# Mutations in a minibinder designed against SecB

The target is the protein-export chaperone SecB from Selenomonas.

Target sequence: MKMNIMTEYHSPLILEMLEIVEGVFKKKDSDADEIDLIIRPQYSIEQQGDDLYSVTLSLTLSATNEEIYIHVKGKALFHTTSEHQALIQKNTLAIMFPYLRSYITSLTAQPGVTPIVLPPMNIVAMLEELEKS

Starting minibinder: DKVIEEILKEVEELVEKEYKKAKKEFKKHKGAMAMAMNYIFKVEFEDNGDKYDVDVVLVLIRNGDGDDDSDANISREYEIFSFKKVN

Folding the sequences together gives this model.
Amino acid sequence: MKMNIMTEYHSPLILEMLEIVEGVFKKKDSDADEIDLIIRPQYSIEQQGDDLYSVTLSLTLSATNEEIYIHVKGKALFHTTSEHQALIQKNTLAIMFPYLRSYITSLTAQPGVTPIVLPPMNIVAMLEELEKS
Amino acid sequence: DKVIEEILKEVEELVEKEYKKAKKEFKKHKGAMAMAMNYIFKVEFEDNGDKYDVDVVLVLIRNGDGDDDSDANISREYEIFSFKKVN
């Protein structure tokens, strides 16, 4: 019956700045009824100083025949004293993905174009799978 | 499995306590675009002479400023992060 629980606080991870540094939307006229999109994420993190991290997240969406091409790159600055790298990666992805998703929706919300809205959490699952290799 | 359920039940009470503290911390950083807070609950459990160490991670994320106390702007997620026998 004996259970002892200690709570360990990890320093907050704070988004200091996020900017979209690359945004491309290309569309060709197509009569296809359905278009398959491949989503390719890229993630990198670089320590810029004590407790300061620069994170780059790129999302590239493309169709097989280049009917649609979308490329968005976000660069964010985070502050944290946490040393738990897996948590830092999970938290930065969870914070940044909604911003890039929103930008893609805005980028593709043009007259005569159906906006492209990414489903939640797909990017996290894909990055976890890529880290296994 | 009854052990896991008991651990999660105890942790859930602590999650509510830490969530209340986190709301105060989010208010200290109202101007931040987004903020994440993490708590690790390190559980030491003894069952029939066997000792276990279980880590449960709570992740709290606020997207947007912390102007109100609405729970709708804070996602919370907790999960068992590691579970090991130590004797």

All structures and outcomes described here are computational predictions, and none has been tested experimentally.

## Glu6Tyr/Ile61Arg

Predicted affinity for Glu6Tyr/Ile61Arg falls relative to the starting design, which remains the template for further mutation. There, Glu6 in the binder's first helix rests against target Met3, and Ile61 in its second strand against target Ala94. The variant cannot be placed reliably, so neither mutation can be singled out.

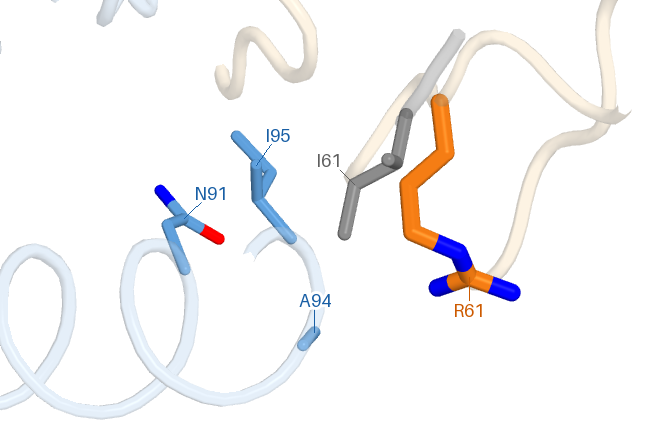
Ile61Arg near target Asn91, Ala94 and Ile95, with the variant overlaid on the earlier pose (old side chain gray, new orange, target residues blue). Only one of the repeated predictions is pictured each time, with dashes for its possible hydrogen bonds; the text counts only contacts that most of the models share.

## Leu14Val/Ala34Gly

Leu14Val/Ala34Gly is a loss for predicted binding. The binder's helical Leu14 contacts target Ile5, while Ala34, in its first strand, pairs backbones with target Leu15 and packs against it. Both mutations remove nonpolar surface, and glycine may loosen the strand, although the variant's pose is too uncertain to tell.

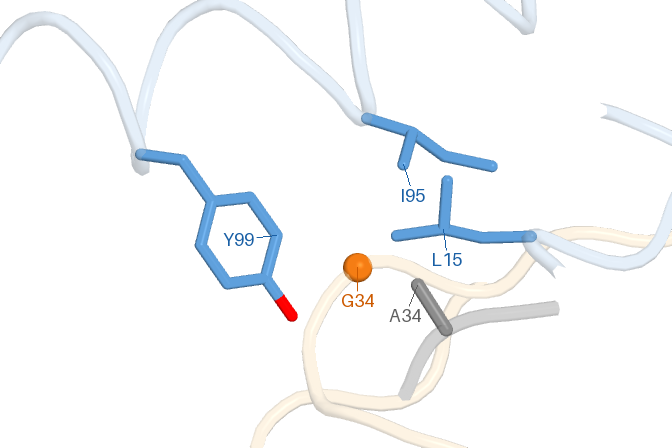
Ala34Gly near target Leu15, Ile95 and Tyr99, with the variant overlaid on the earlier pose.

## Glu18Gln/His29Phe

Glu18Gln/His29Phe is judged inconsequential for predicted binding, and the template stands. The pose shifts: binder residue 18 leaves target Thr7 and only grazes Ile5 and Glu8, while loop residue 29 moves from target Ile14 to Pro12. Contacts gained and lost elsewhere appear to balance.

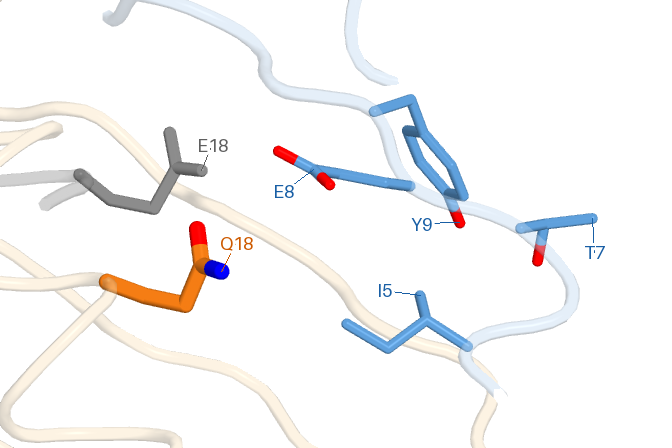
Glu18Gln with target Ile5, Thr7, Glu8 and Tyr9.

## Val11Trp/Ala34Gly

Upon Val11Trp/Ala34Gly, the complex is predicted to form far less readily. The binder's helical Val11 only brushes target Ile5, and tryptophan may be too bulky there. Glycine again removes the methyl group that meets target Leu15. Without a dependable pose, both explanations are tentative.

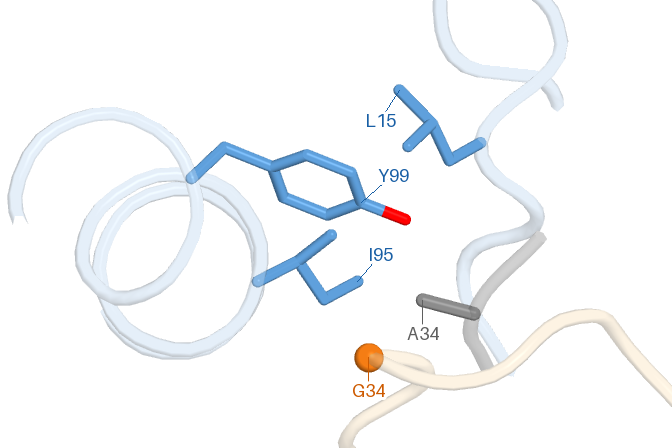
Ala34Gly with target Leu15, Ile95 and Tyr99.

## Ala36Tyr/Ile40Leu

With Ala36Tyr/Ile40Leu, the modelled complex seems much more loosely bound. In the template, binder Ala36 and Ile40 pair backbones with target Leu13 and Glu8, and lie against Asn91 and His10, respectively. No convincing pose emerges. Tyrosine may crowd a site suited to alanine, and leucine favors strands less than isoleucine does.

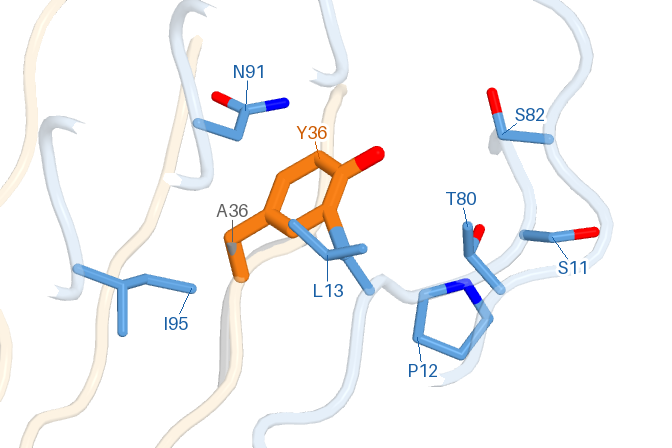
Ala36Tyr among target residues including Leu13, Asn91 and Ile95.

## Phe45Asp/Ile61Arg

Predicted affinity for Phe45Asp/Ile61Arg rises sharply, and this variant becomes the template. Where Ile61 contacted only target Ala94, Arg61 hydrogen-bonds to the backbone of Ala94 and Ile95 and to Tyr99, and packs along Ile95, Pro98 and Tyr99. Its long chain and hydrogen-donating tip plausibly suit this helical surface, which offers both nonpolar groups and carbonyl oxygens.

At the end of the binder's first strand, Asp45 meets target Met1, whereas Phe45 met Met3, and binder Glu6 gains a hydrogen bond to the Met1 backbone. Because Arg61 also appeared in an unfavorable pairing with Glu6Tyr, the gain cannot be assigned to arginine alone.

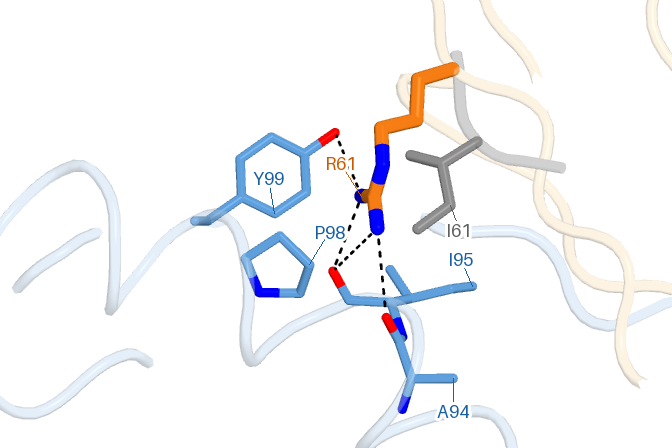
Ile61Arg with target Ala94, Ile95, Pro98 and Tyr99, the old binder overlaid on the new pose.

## His29Phe/Met33Ile

His29Phe/Met33Ile is predicted to be roughly binding-neutral and is not retained. Phe29 contacts target Ile14 as histidine did. In the same binder loop, Ile33 keeps the backbone hydrogen bond to target Leu15 and packs against Leu15 and Met17, but exchanges Leu18 and Tyr99 for Glu16. Methionine's longer reach therefore seems dispensable.

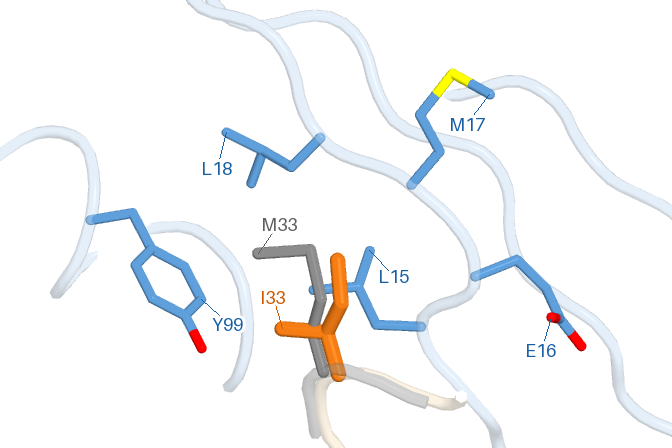
Met33Ile with target Leu15, Glu16, Met17, Leu18 and Tyr99.

## Leu14Ala/Ile40Val

Leu14Ala/Ile40Val proves inconsequential for predicted affinity, leaving the template unchanged. Binder Ala14 still reaches target Ile5, and Val40 keeps its backbone bond to target Glu8 while losing the packing against it. Tolerance of alanine at 14 suggests that Ala34Gly was the costlier part of Leu14Val/Ala34Gly, although the templates differ.

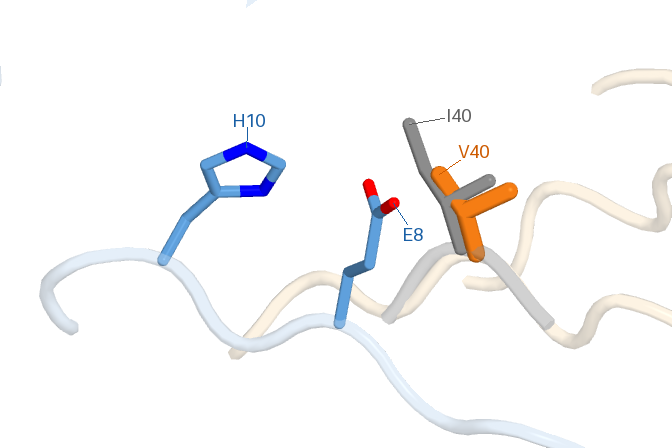
Ile40Val with target Glu8 and His10.

## Val3Thr/Ala34Met

Upon Val3Thr/Ala34Met, the complex is expected to form much less readily. Binder Thr3 retains valine's contact with target Met1. Met34 stays paired with target Leu15 and extends to Ile95 and Tyr99, while the neighboring Met33 loses target Met17 and Leu18. The added bulk may displace the binder's loop.

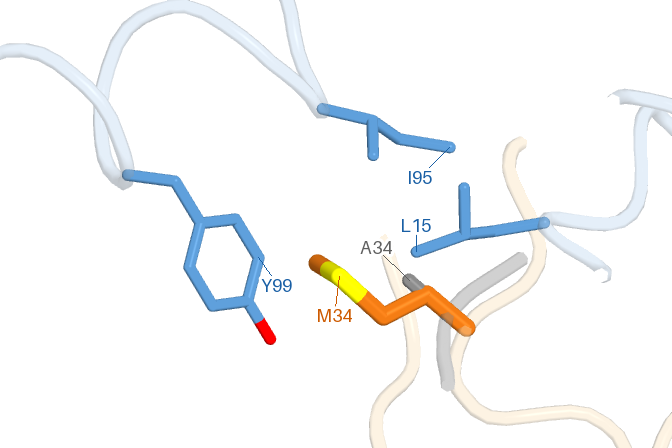
Ala34Met with target Leu15, Ile95 and Tyr99.

## Glu10Met/Ala34Tyr

With Glu10Met/Ala34Tyr, the predicted complex seems more loosely bound. The binder's helical Met10 covers target Met3 and Ile5 just as glutamate did. Tyr34 keeps alanine's contacts and adds target Ile95, but binder Met33 parts from target Leu15, again suggesting crowding where loop meets strand.

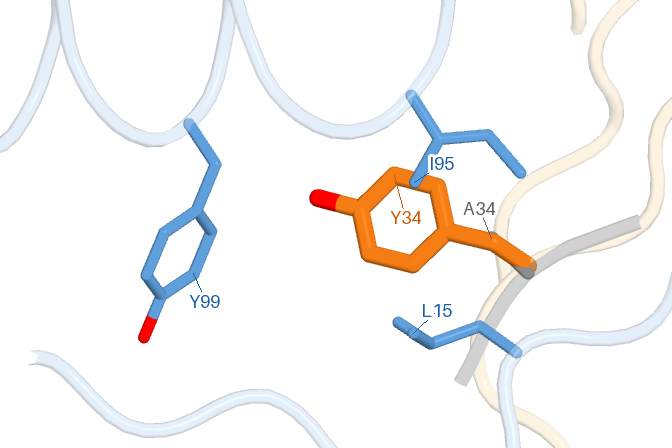
Ala34Tyr with target Leu15, Ile95 and Tyr99.

## Ala32Leu/Glu44Asp

Predicted affinity for Ala32Leu/Glu44Asp goes down. Asp44 preserves the binder strand's backbone bond to target Asn4. In the loop, Leu32 packs against target Ile14, which alanine only skimmed, but binder His29 loses that same residue and Met33 loses its bond to target Leu15. Leucine may simply displace existing contacts, although aspartate's weak strand preference could also matter.

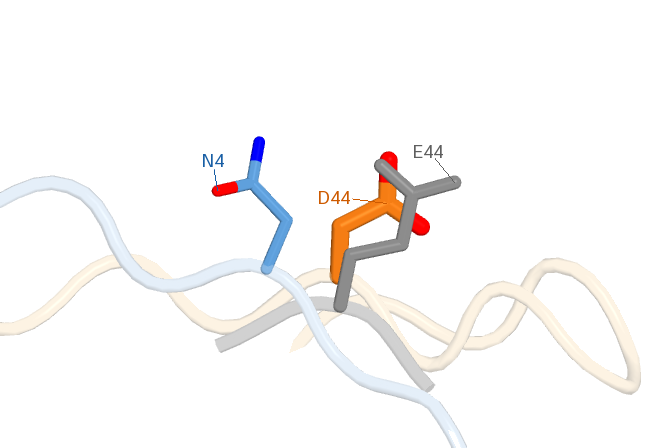
Glu44Asp with target Asn4.

## Ala34Val/Lys42Glu

Ala34Val/Lys42Glu is a large loss for predicted binding. Binder Val34 adds target Ile95 and Tyr99 to alanine's contacts, while Met33 again separates from target Leu15. Glu42 keeps the backbone bond to target Met6 but brings a negative charge near target Glu8. Crowding and repulsion may both contribute.

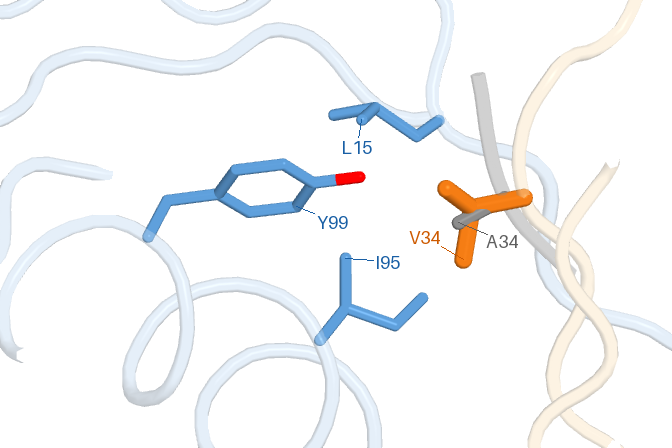
Ala34Val with target Leu15, Ile95 and Tyr99.

## Met33Pro/Met37Phe

Met33Pro/Met37Phe is judged beneficial for predicted binding and becomes the template. Binder Pro33 touches only target Leu15, giving up methionine's wider contacts and the backbone bond, so losing that bond cannot alone explain the earlier declines. Proline may stiffen the entry to the strand, while Phe37 offers target Pro12 an aromatic face in place of a flexible chain.

Further along, binder Ile40 regains an earlier contact with target His10, and Lys42 forms a salt bridge with target Glu8. The two mutations' contributions cannot be separated.

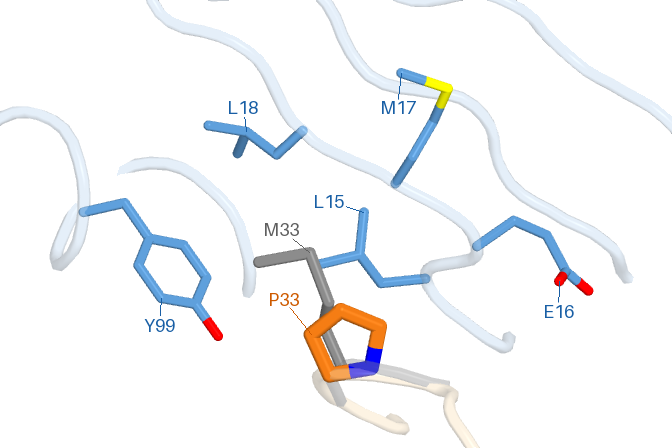
Met33Pro with target Leu15, Glu16, Met17, Leu18 and Tyr99.

## Ala34Glu/Arg61Thr

Upon Ala34Glu/Arg61Thr, the complex is predicted to form less readily. Thr61 makes no lasting contact with the target helix that arginine engaged, and binder Val57 loses target Ala94. Glu34 stays on target Leu15, reaches Ile95 and hydrogen-bonds to Tyr99, but this apparently does not compensate.

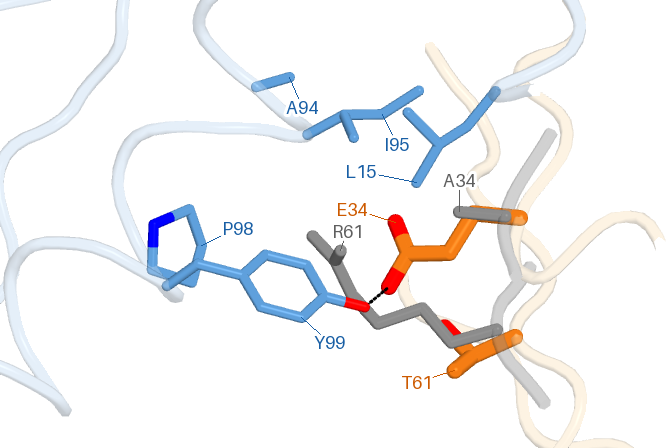
Ala34Glu and Arg61Thr with target Leu15, Ala94, Ile95, Pro98 and Tyr99.

## Glu6Phe/Ala34Lys

With Glu6Phe/Ala34Lys, the modelled complex seems far more loosely bound. Phe6 cannot make glutamate's hydrogen bond to target Met1 and has no stable contact, while binder Val3, Glu10 and Glu18 also lose interactions. Lys34 adds packing against target Ile95 and Tyr99 and a bond to the Ile95 backbone, yet extra contacts at 34 again accompany a poorer prediction.

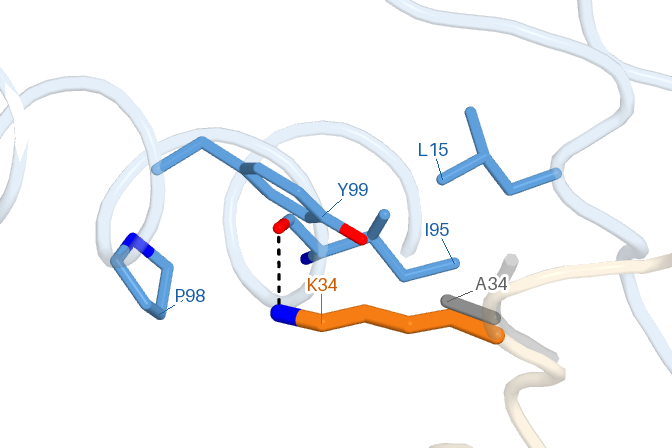
Ala34Lys with target Leu15, Ile95, Pro98 and Tyr99.

## Asp45Phe/Arg61Ile

Predicted affinity for Asp45Phe/Arg61Ile drops steeply. This reversion replaces the binder's aspartate beside target Met1 and removes the arginine that hydrogen-bonds to target Ala94, Ile95 and Tyr99. No reliable pose remains, which supports the importance of the pair even with Pro33 and Phe37 present.

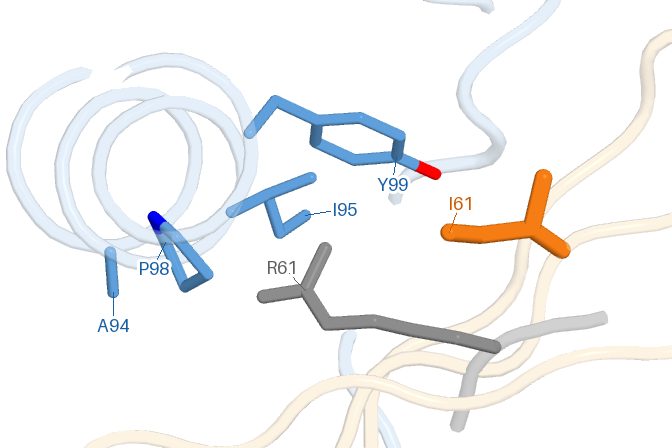
Arg61Ile with target Ala94, Ile95, Pro98 and Tyr99.

## What the predictions favor against SecB

The best design carries Met33Pro/Met37Phe/Phe45Asp/Ile61Arg. It is predicted to bind far better than the starting design, and its interface is modelled with confidence.

Final sequence: DKVIEEILKEVEELVEKEYKKAKKEFKKHKGAPAMAFNYIFKVEDEDNGDKYDVDVVLVLRRNGDGDDDSDANISREYEIFSFKKVN

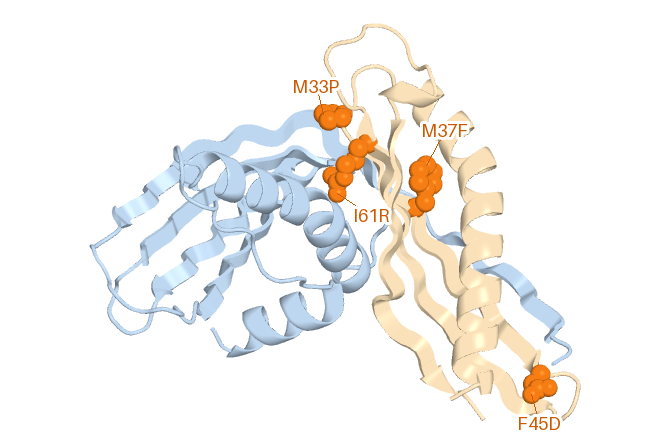
The final complex, with the target pale blue, the binder pale orange and side chains that differ from the start as orange spheres.

The predictions favor a binder strand, at even positions from 34 to 46, that pairs backbones with the target's N-terminal segment from Leu15 back to Lys2. Binder Phe41 and Val43 supply nonpolar packing against target Met3, Ile5 and Thr7, supported by the first helix, and Lys42 complements target Glu8. Arginine at binder position 61, bonding to the target helix at Ala94, Ile95 and Tyr99, is favored together with Asp45. Proline at 33 is likewise favored together with an aromatic ring at 37 against target Pro12.

Alanine is preferred at binder position 34, where every smaller or larger replacement accompanied weaker predicted binding, though always alongside another mutation. With the same caveat, the predictions disfavor aromatic residues at 6, 11 and 36, leucine at 32, a negative charge at 42, and shorter side chains at 61. Positions 14, 18 and 29 appear more tolerant. Near the start of the binder strand, a close fit seems to matter more than additional contacts.